Interviewer: What is the target?

Designer: A MerR family transcriptional regulator from Actinomycetes, possibly just one domain of it.

Interviewer: The target reads: MPYMAGPDGAWESDDDAPLYVISVAAELTGLHAQTLRQYDRLGLVSPGRSPGGGRRYSRSDIGMLREVVRLSSFGLGLEGIRAVLELENRITTLQRHNRELQAEIEALRAERDERSRTALVVWRPERRPQRPRRPHSPRTID
The starting antibody Fv reads: VH: EVQLQQSGPELVQPGASVKISCKTSGYDFTEHLMHWVKQSHGKSLEWIGGIVPEFGETSYKQSFKDKATLTVDKSSSTAYMELNSLTSEDSAVYYCATMRLKYWGQGTLVTVSA VL: DILLTQSPAILSVSPGERVSFSCRASQSVVPFLHWFQQRINGSPRLLIEYATSLASGIPSRFSGSGSGTDFTLTINSVESEDIADYYCQQQFDLPYTFGSGTKLEIK

Here is the predicted structure of the unmutated complex.
Amino acid sequence: MPYMAGPDGAWESDDDAPLYVISVAAELTGLHAQTLRQYDRLGLVSPGRSPGGGRRYSRSDIGMLREVVRLSSFGLGLEGIRAVLELENRITTLQRHNRELQAEIEALRAERDERSRTALVVWRPERRPQRPRRPHSPRTID
Amino acid sequence: EVQLQQSGPELVQPGASVKISCKTSGYDFTEHLMHWVKQSHGKSLEWIGGIVPEFGETSYKQSFKDKATLTVDKSSSTAYMELNSLTSEDSAVYYCATMRLKYWGQGTLVTVSA
Amino acid sequence: DILLTQSPAILSVSPGERVSFSCRASQSVVPFLHWFQQRINGSPRLLIEYATSLASGIPSRFSGSGSGTDFTLTINSVESEDIADYYCQQQFDLPYTFGSGTKLEIK
Repeated sequence: MPYMAGPDGAWESDDDAPLYVISVAAELTGLHAQTLRQYDRLGLVSPGRSPGGGRRYSRSDIGMLREVVRLSSFGLGLEGIRAVLELENRITTLQRHNRELQAEIEALRAERDERSRTALVVWRPERRPQRPRRPHSPRTID
Repeated sequence: EVQLQQSGPELVQPGASVKISCKTSGYDFTEHLMHWVKQSHGKSLEWIGGIVPEFGETSYKQSFKDKATLTVDKSSSTAYMELNSLTSEDSAVYYCATMRLKYWGQGTLVTVSA
Repeated sequence: DILLTQSPAILSVSPGERVSFSCRASQSVVPFLHWFQQRINGSPRLLIEYATSLASGIPSRFSGSGSGTDFTLTINSVESEDIADYYCQQQFDLPYTFGSGTKLEIK
């Protein structure tokens, strides 16, 4: 069943969603369908499959194919292109992890600052019960 | 020689529907998307949508999802676009085009009379 | 959707002059930017594909340049048959989009 059938935006916003049949992918990359099949067979860019077994390319796959075309224009062989694509994917993964860790650090710093303000209030106020302290620290990297 | 021959002009009343044909020759109809483009008088071109002839899968610009329906007949190498619930804003020339918009039909004028 | 902005809306030149058409994209579309000519009562005709490549059968007085978001179509020496509307168009992502067009007039 085609994954592109969503009524609102036939082209789903998830960059990894398998959206495009090979003829659309060929159009969006400027490549021939035969070249796309060859890249799949070589494991250079491998799209998803529909329930009927047909190839379905994601937006991410289109981006990788465009990068293959660009690297080929520099005279790189397929194994060189494969190596570059693997390194770029690794960089993307590390950048995502870095952003996640930075967000976690920010959350932990905000929690620490709240505990510090609460502690100061407890030592001074005459009236109100203080907020309970959390029993654990969120995960953090020193 | 690639050729796309569209059906002739249509004069229709508001609320009606129209179905425009685009008969192709000179290439493998199933290997290339068929696209449809609207051009209102004195205005720019607007992509309506495209269809994958082998499987009938379609993609539409959001504004045309409830207006246009794209189909194909592989046995006759002919693509169709149906426009429903016509209003004066649908009066335009409509084109079919293929091979990454390299080859175009001659256009079909649709006039929706008030 | 990727917006293509063409300027100016109208160019008026004498035969033999050099003319340039501007197209600016709301994001990079390199190299998937194409140029079309449309004469009065005619269908769009592909002139330049992939920003710089002259389409088959198109006279060499036409050329394309640019990258990223800024693209230019140039006619080196305008001829009377070049009276037409000119559109840029992107095929970087669906939906495909066209610029608003520039009308070329010959004095």
Where is the site?

Designer: Mainly on a largely helical stretch from target Tyr20 to Gly30, plus Arg56, Arg59 and Arg66. Antibody residues carry VH or VL, numbered sequentially along each chain; unlabelled ones are the target's. All structures and binding effects here are computed, not measured.

Interviewer: Each round mutates the template, the best design so far. Would VH Val52Lys/Glu57Asp with VL Tyr50Ile/Tyr96Ala be an upgrade?

Designer: No, a large predicted downgrade, with no reliable pose. In the template, VH Val52 rests against Val21, VH Glu57 pairs with Arg56, VL Tyr50 grazes Gly30, and VL Tyr96 hydrogen-bonds to Glu27. Shortening the acid and deleting that hydroxyl could both hurt.

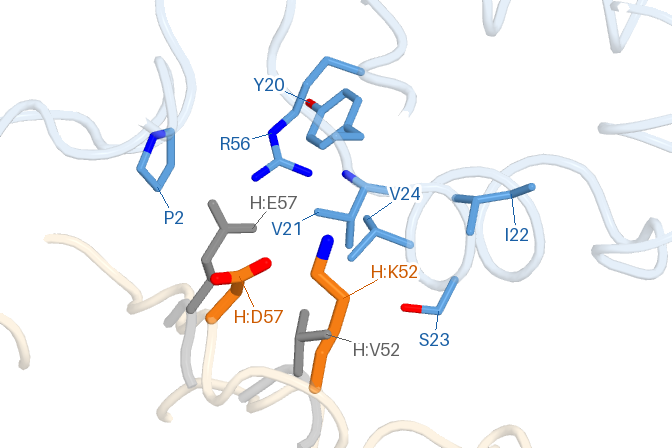
VH Val52Lys/Glu57Asp overlaid on the template pose near Val21 and Arg56, with old side chains gray, new ones orange and target residues blue. Here and below, any dashes link polar atoms that lie close in one sampled model; only those that persist from model to model count as bonds in the text.

Interviewer: Would VH Met99Arg with VL Tyr96Leu be expected to raise or lower binding?

Designer: It is predicted to lower it sharply; no dependable complex emerges. VH Met99, in CDR-H3, has no lasting contact to lose. Leucine at VL 96, in CDR-L3, might still meet Leu28 but cannot hydrogen-bond to Glu27.

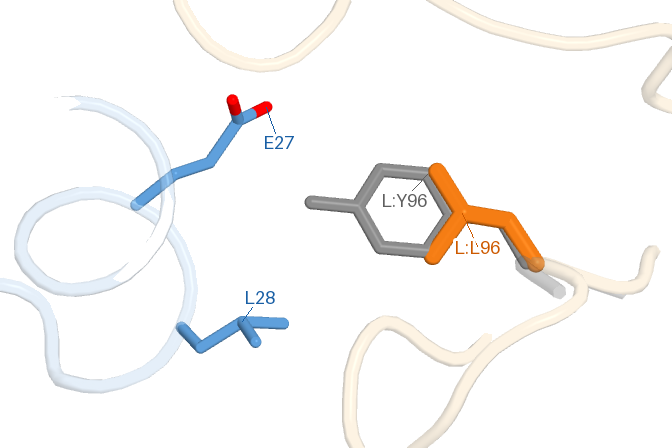
VL Tyr96Leu overlaid on the template pose beside Glu27 and Leu28.

Interviewer: Predict the consequence of VH Val52Asn/Arg100Trp with VL Phe92Glu/Asp93Gln.

Designer: Probably little change in engagement, although the pose shifts. Tryptophan lies against Glu27 and Leu28, replacing arginine's hydrogen bonds to the target backbone. The other new residues only brush the target, and the salt bridges to Arg56 and Arg59 disappear. New hydrogen bonds, from VH Glu31's backbone to Ser23 and VH His32 to Glu27, may compensate.

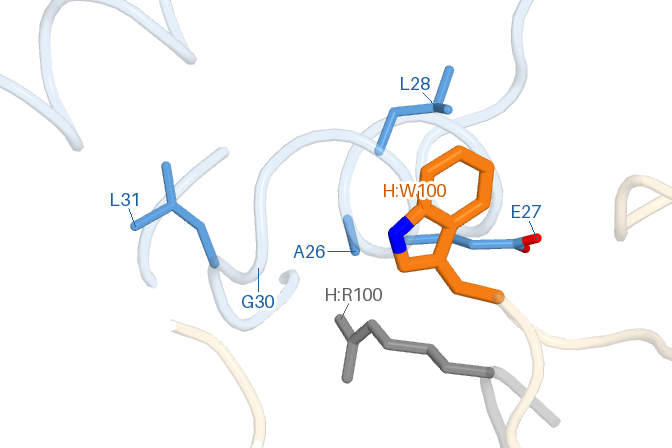
VH Arg100Trp near Glu27 and Leu28.

Interviewer: Would VH Leu33Arg/Arg100Lys with VL Phe32Leu/Leu94Val be a step backward?

Designer: Yes, predicted binding worsens greatly, and placement is uncertain. VH Leu33, in CDR-H1, normally contacts Ser23 and Val24, perhaps a poor home for a charge. VL Phe32, in CDR-L1, covers Leu28, Thr29 and Arg66, which leucine may do less well.

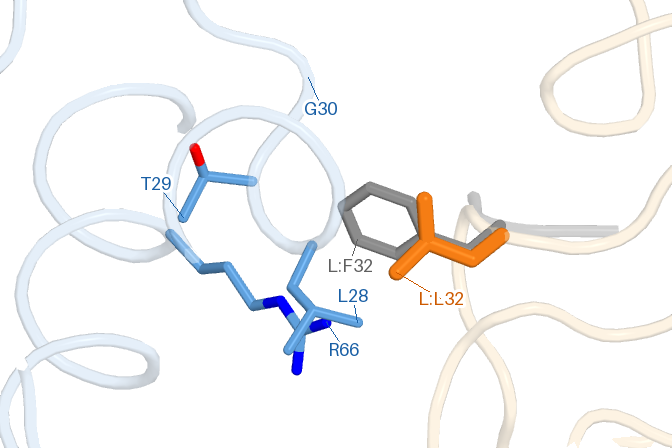
VL Phe32Leu overlaid on the template pose near Leu28, Thr29 and Arg66.

Interviewer: Does VH Leu33Glu/Arg100Ser leave the computed affinity intact?

Designer: No, predicted affinity drops steeply, without a trustworthy pose. Glutamate would bring an acid close to Val24 and Glu27, while serine is probably too short to copy arginine's bonds to the backbone of Ala26, Glu27 and Leu31.

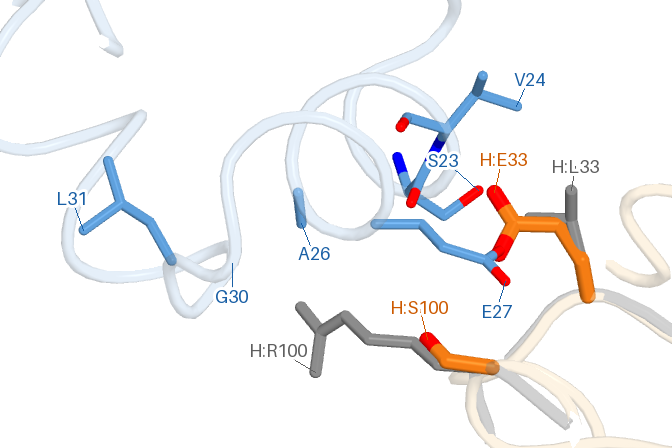
VH Leu33Glu/Arg100Ser overlaid on the template pose near Ser23, Val24 and Glu27.

Interviewer: Suppose someone swaps in VH His35Gln/Val52Leu/Ser59Leu with VL Asp93Trp. An upgrade?

Designer: No, a predicted downgrade, and the docking is unresolved. The mutations put VH His35's hydrogen bond to Glu27 at risk and remove the charge that lets VL Asp93 pair with Arg59. Either might matter, as might the added bulk in CDR-H2.

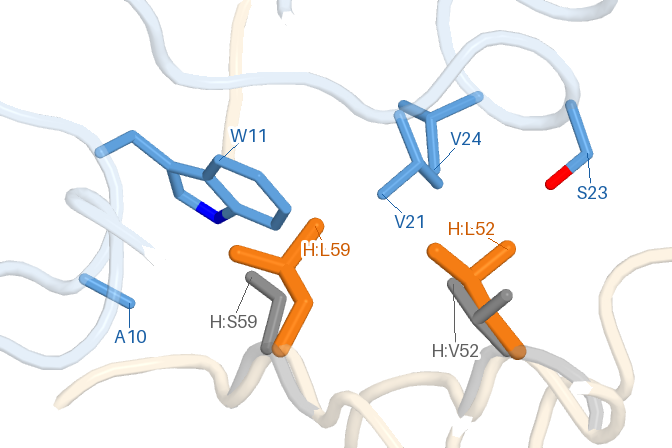
VH Val52Leu/Ser59Leu overlaid on the template pose near Val21 and Val24.

Interviewer: Is VH Arg100Gln with VL Leu33Met predicted to raise or lower binding?

Designer: The prediction is that it lowers it, with no convincing pose. Glutamine gives up arginine's reach and positive charge beside Glu27. VL Leu33 makes no regular target contact, so any effect there may be indirect.

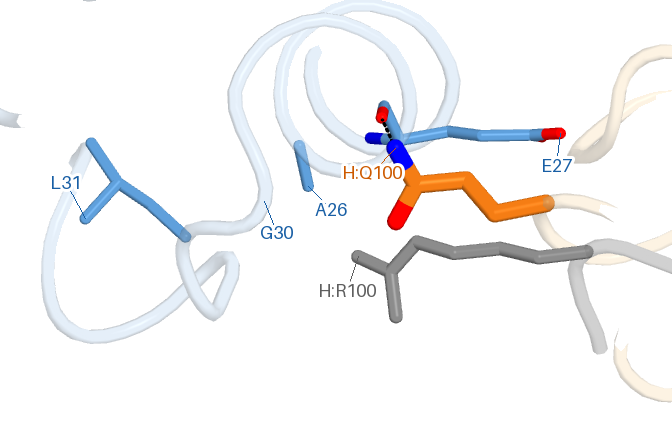
VH Arg100Gln near Ala26, Glu27 and Leu31.

Interviewer: What do you predict for VH Arg100Gln with VL Tyr96Phe?

Designer: Probably much weaker engagement, again with no settled pose. Phenylalanine keeps the ring but lacks the hydroxyl that bonds to Glu27. The predicted fall exceeds the previous round's, hinting that this hydroxyl matters, though neither round isolates it.

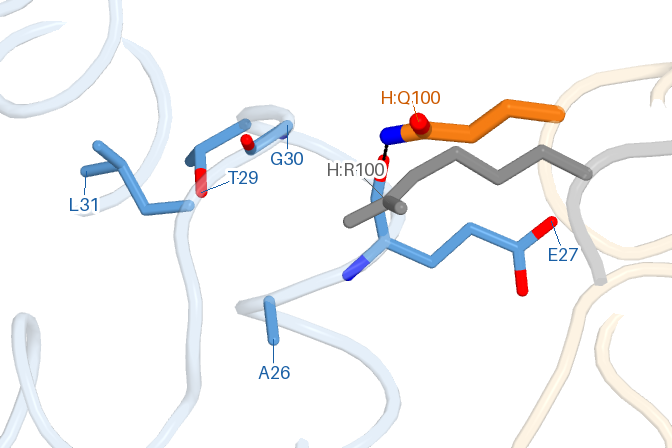
VH Arg100Gln near Glu27, Thr29 and Gly30.

Interviewer: Would VH Leu33Pro/Val52Pro/Ser59Asp/Arg100Gln be a step backward?

Designer: No, a predicted step forward, and it becomes the template. VH Pro33 keeps the Ser23 and Val24 contacts and adds Glu27. VH Pro52 still meets Val21, VH Asp59 skims Val24, and VL Leu94 settles against Tyr20. VH Gln100 touches Glu27 without arginine's backbone bonds, so those appear dispensable here. The prolines may stiffen their loops usefully, but no single mutation can claim the gain.

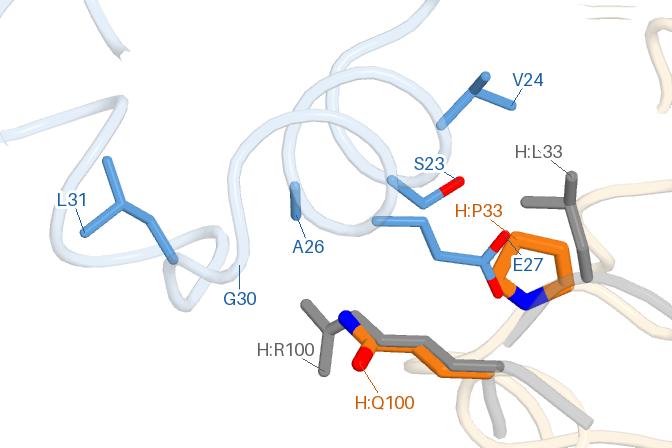
VH Leu33Pro/Arg100Gln near Ser23, Val24 and Glu27.

Interviewer: Does VL Phe92His/Asp93Glu/Leu94Arg/Tyr96Lys preserve the predicted affinity?

Designer: No, modelled affinity falls a long way. VL Arg94 and VL Lys96 both form salt bridges with Glu27, and VL His92 bonds to Arg66. But the pose moves, VL Glu93 loses aspartate's links to Tyr20 and Arg59, and VH Glu57 lets go of Arg56. Extra charge pairs at Glu27 apparently cannot repay those losses.

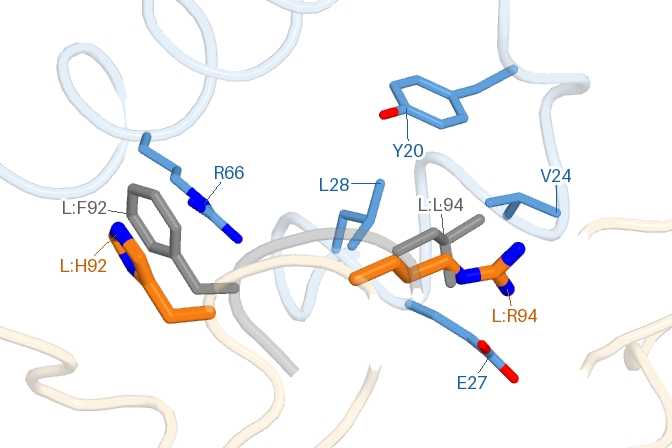
VL Phe92His/Leu94Arg near Tyr20, Glu27 and Arg66.

Interviewer: Would VL Asp93Gly/Tyr96Ile be an upgrade?

Designer: No, a large predicted downgrade, with no credible placement. Neither replacement has a polar side chain, so the template's bonds from these positions to Tyr20, Arg59 and Glu27 are presumably all forfeited.

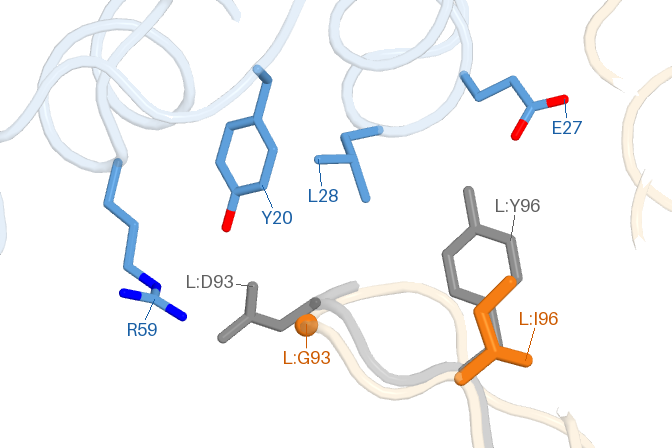
VL Asp93Gly/Tyr96Ile overlaid on the template pose near Tyr20, Glu27 and Arg59.

Interviewer: Would VH Gln100Gly with VL Phe32Tyr be expected to raise or lower binding?

Designer: It is expected to raise it, making this the new template. Where glutamine merely touched Glu27, glycine hydrogen-bonds to it through the backbone, perhaps because losing the side chain allows a closer approach. VL Tyr32 stays against Thr29 and Arg66 but leaves Leu28. Either mutation could supply the benefit.

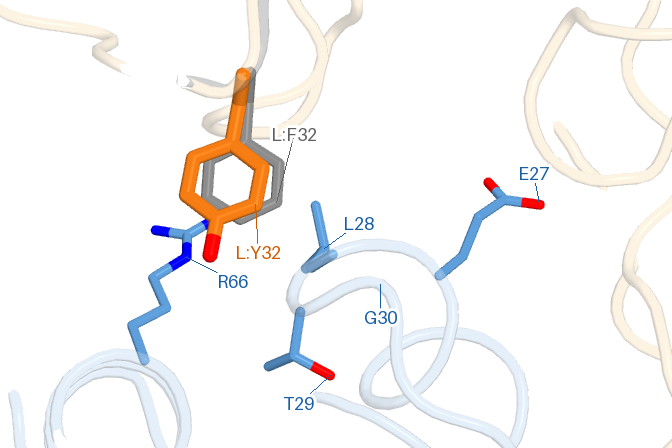
VL Phe32Tyr near Leu28, Thr29 and Arg66.

Interviewer: Predict the effect of VH His35Arg with VL Tyr32Val.

Designer: Probably far weaker engagement, with no reliable complex. Arginine complements Glu27 in charge but may be too long for the spot where histidine bonds to it. Valine lacks the broad ring that spans Thr29 and Arg66.

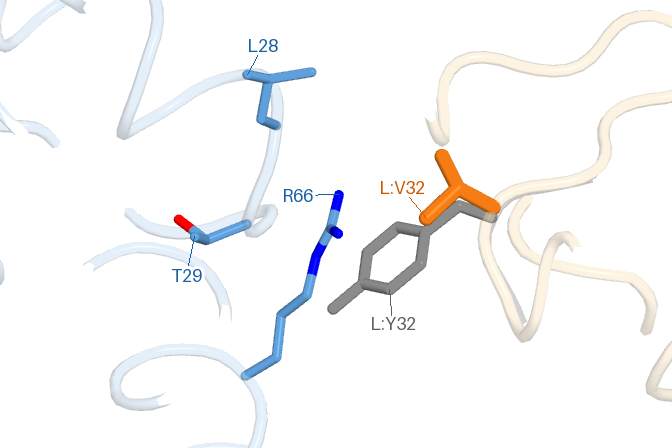
VL Tyr32Val overlaid on the template pose near Thr29 and Arg66.

Interviewer: Would VH Pro33Leu/Gly100Arg be a step backward?

Designer: Yes, predicted binding worsens. Leucine touches the same residues as proline, and arginine regains bonds to the backbone of Ala26 and Glu27. VL Tyr32 trades its Thr29 contact for a hydrogen bond to Arg66. These contacts don't explain the decline; loop shape might.

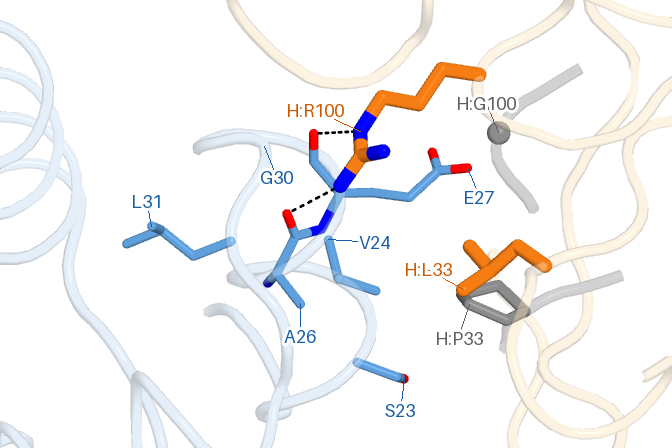
VH Pro33Leu/Gly100Arg near Val24, Ala26 and Glu27.

Interviewer: Which design comes out best?

Designer: The one carrying VH Leu33Pro/Val52Pro/Ser59Asp/Arg100Gly and VL Phe32Tyr. It is predicted to bind far better than the start, with moderate confidence in its interface.
Its sequence is: VH: EVQLQQSGPELVQPGASVKISCKTSGYDFTEHPMHWVKQSHGKSLEWIGGIPPEFGETDYKQSFKDKATLTVDKSSSTAYMELNSLTSEDSAVYYCATMGLKYWGQGTLVTVSA VL: DILLTQSPAILSVSPGERVSFSCRASQSVVPYLHWFQQRINGSPRLLIEYATSLASGIPSRFSGSGSGTDFTLTINSVESEDIADYYCQQQFDLPYTFGSGTKLEIK

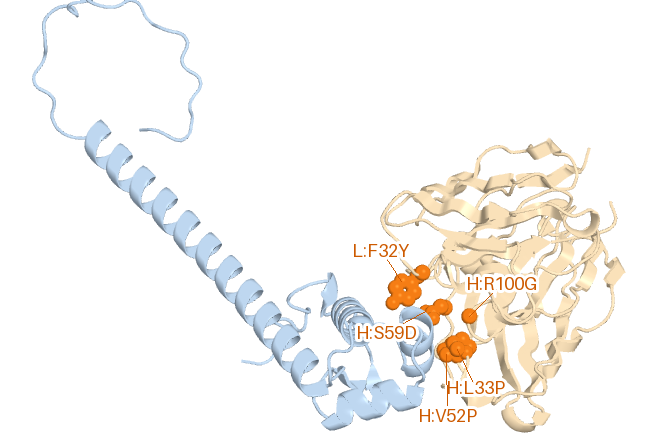
The whole final complex, with the target pale blue, the antibody pale orange and the changed side chains as orange spheres.

Interviewer: What does this target want?

Designer: The predictions favor surrounding Glu27 with hydrogen-bond donors: VH His35, VL Tyr96 and the backbone of VH Gly100. They favor compact prolines at VH 33 and VH 52 against Val24 and Val21, and an aromatic ring at VL 32 over Thr29 and Arg66, which VL Phe92 also holds. Acids at VH 57 and VL 93 pair with Arg56 and Arg59, while VH Glu54 bonds to Ser23.

They disfavor replacing VL Tyr96 or VH His35, shrinking VL 32, putting a charge at VH 33, and crowding Glu27 with new positive residues. Since the mutations always come in groups, each of these preferences remains an inference.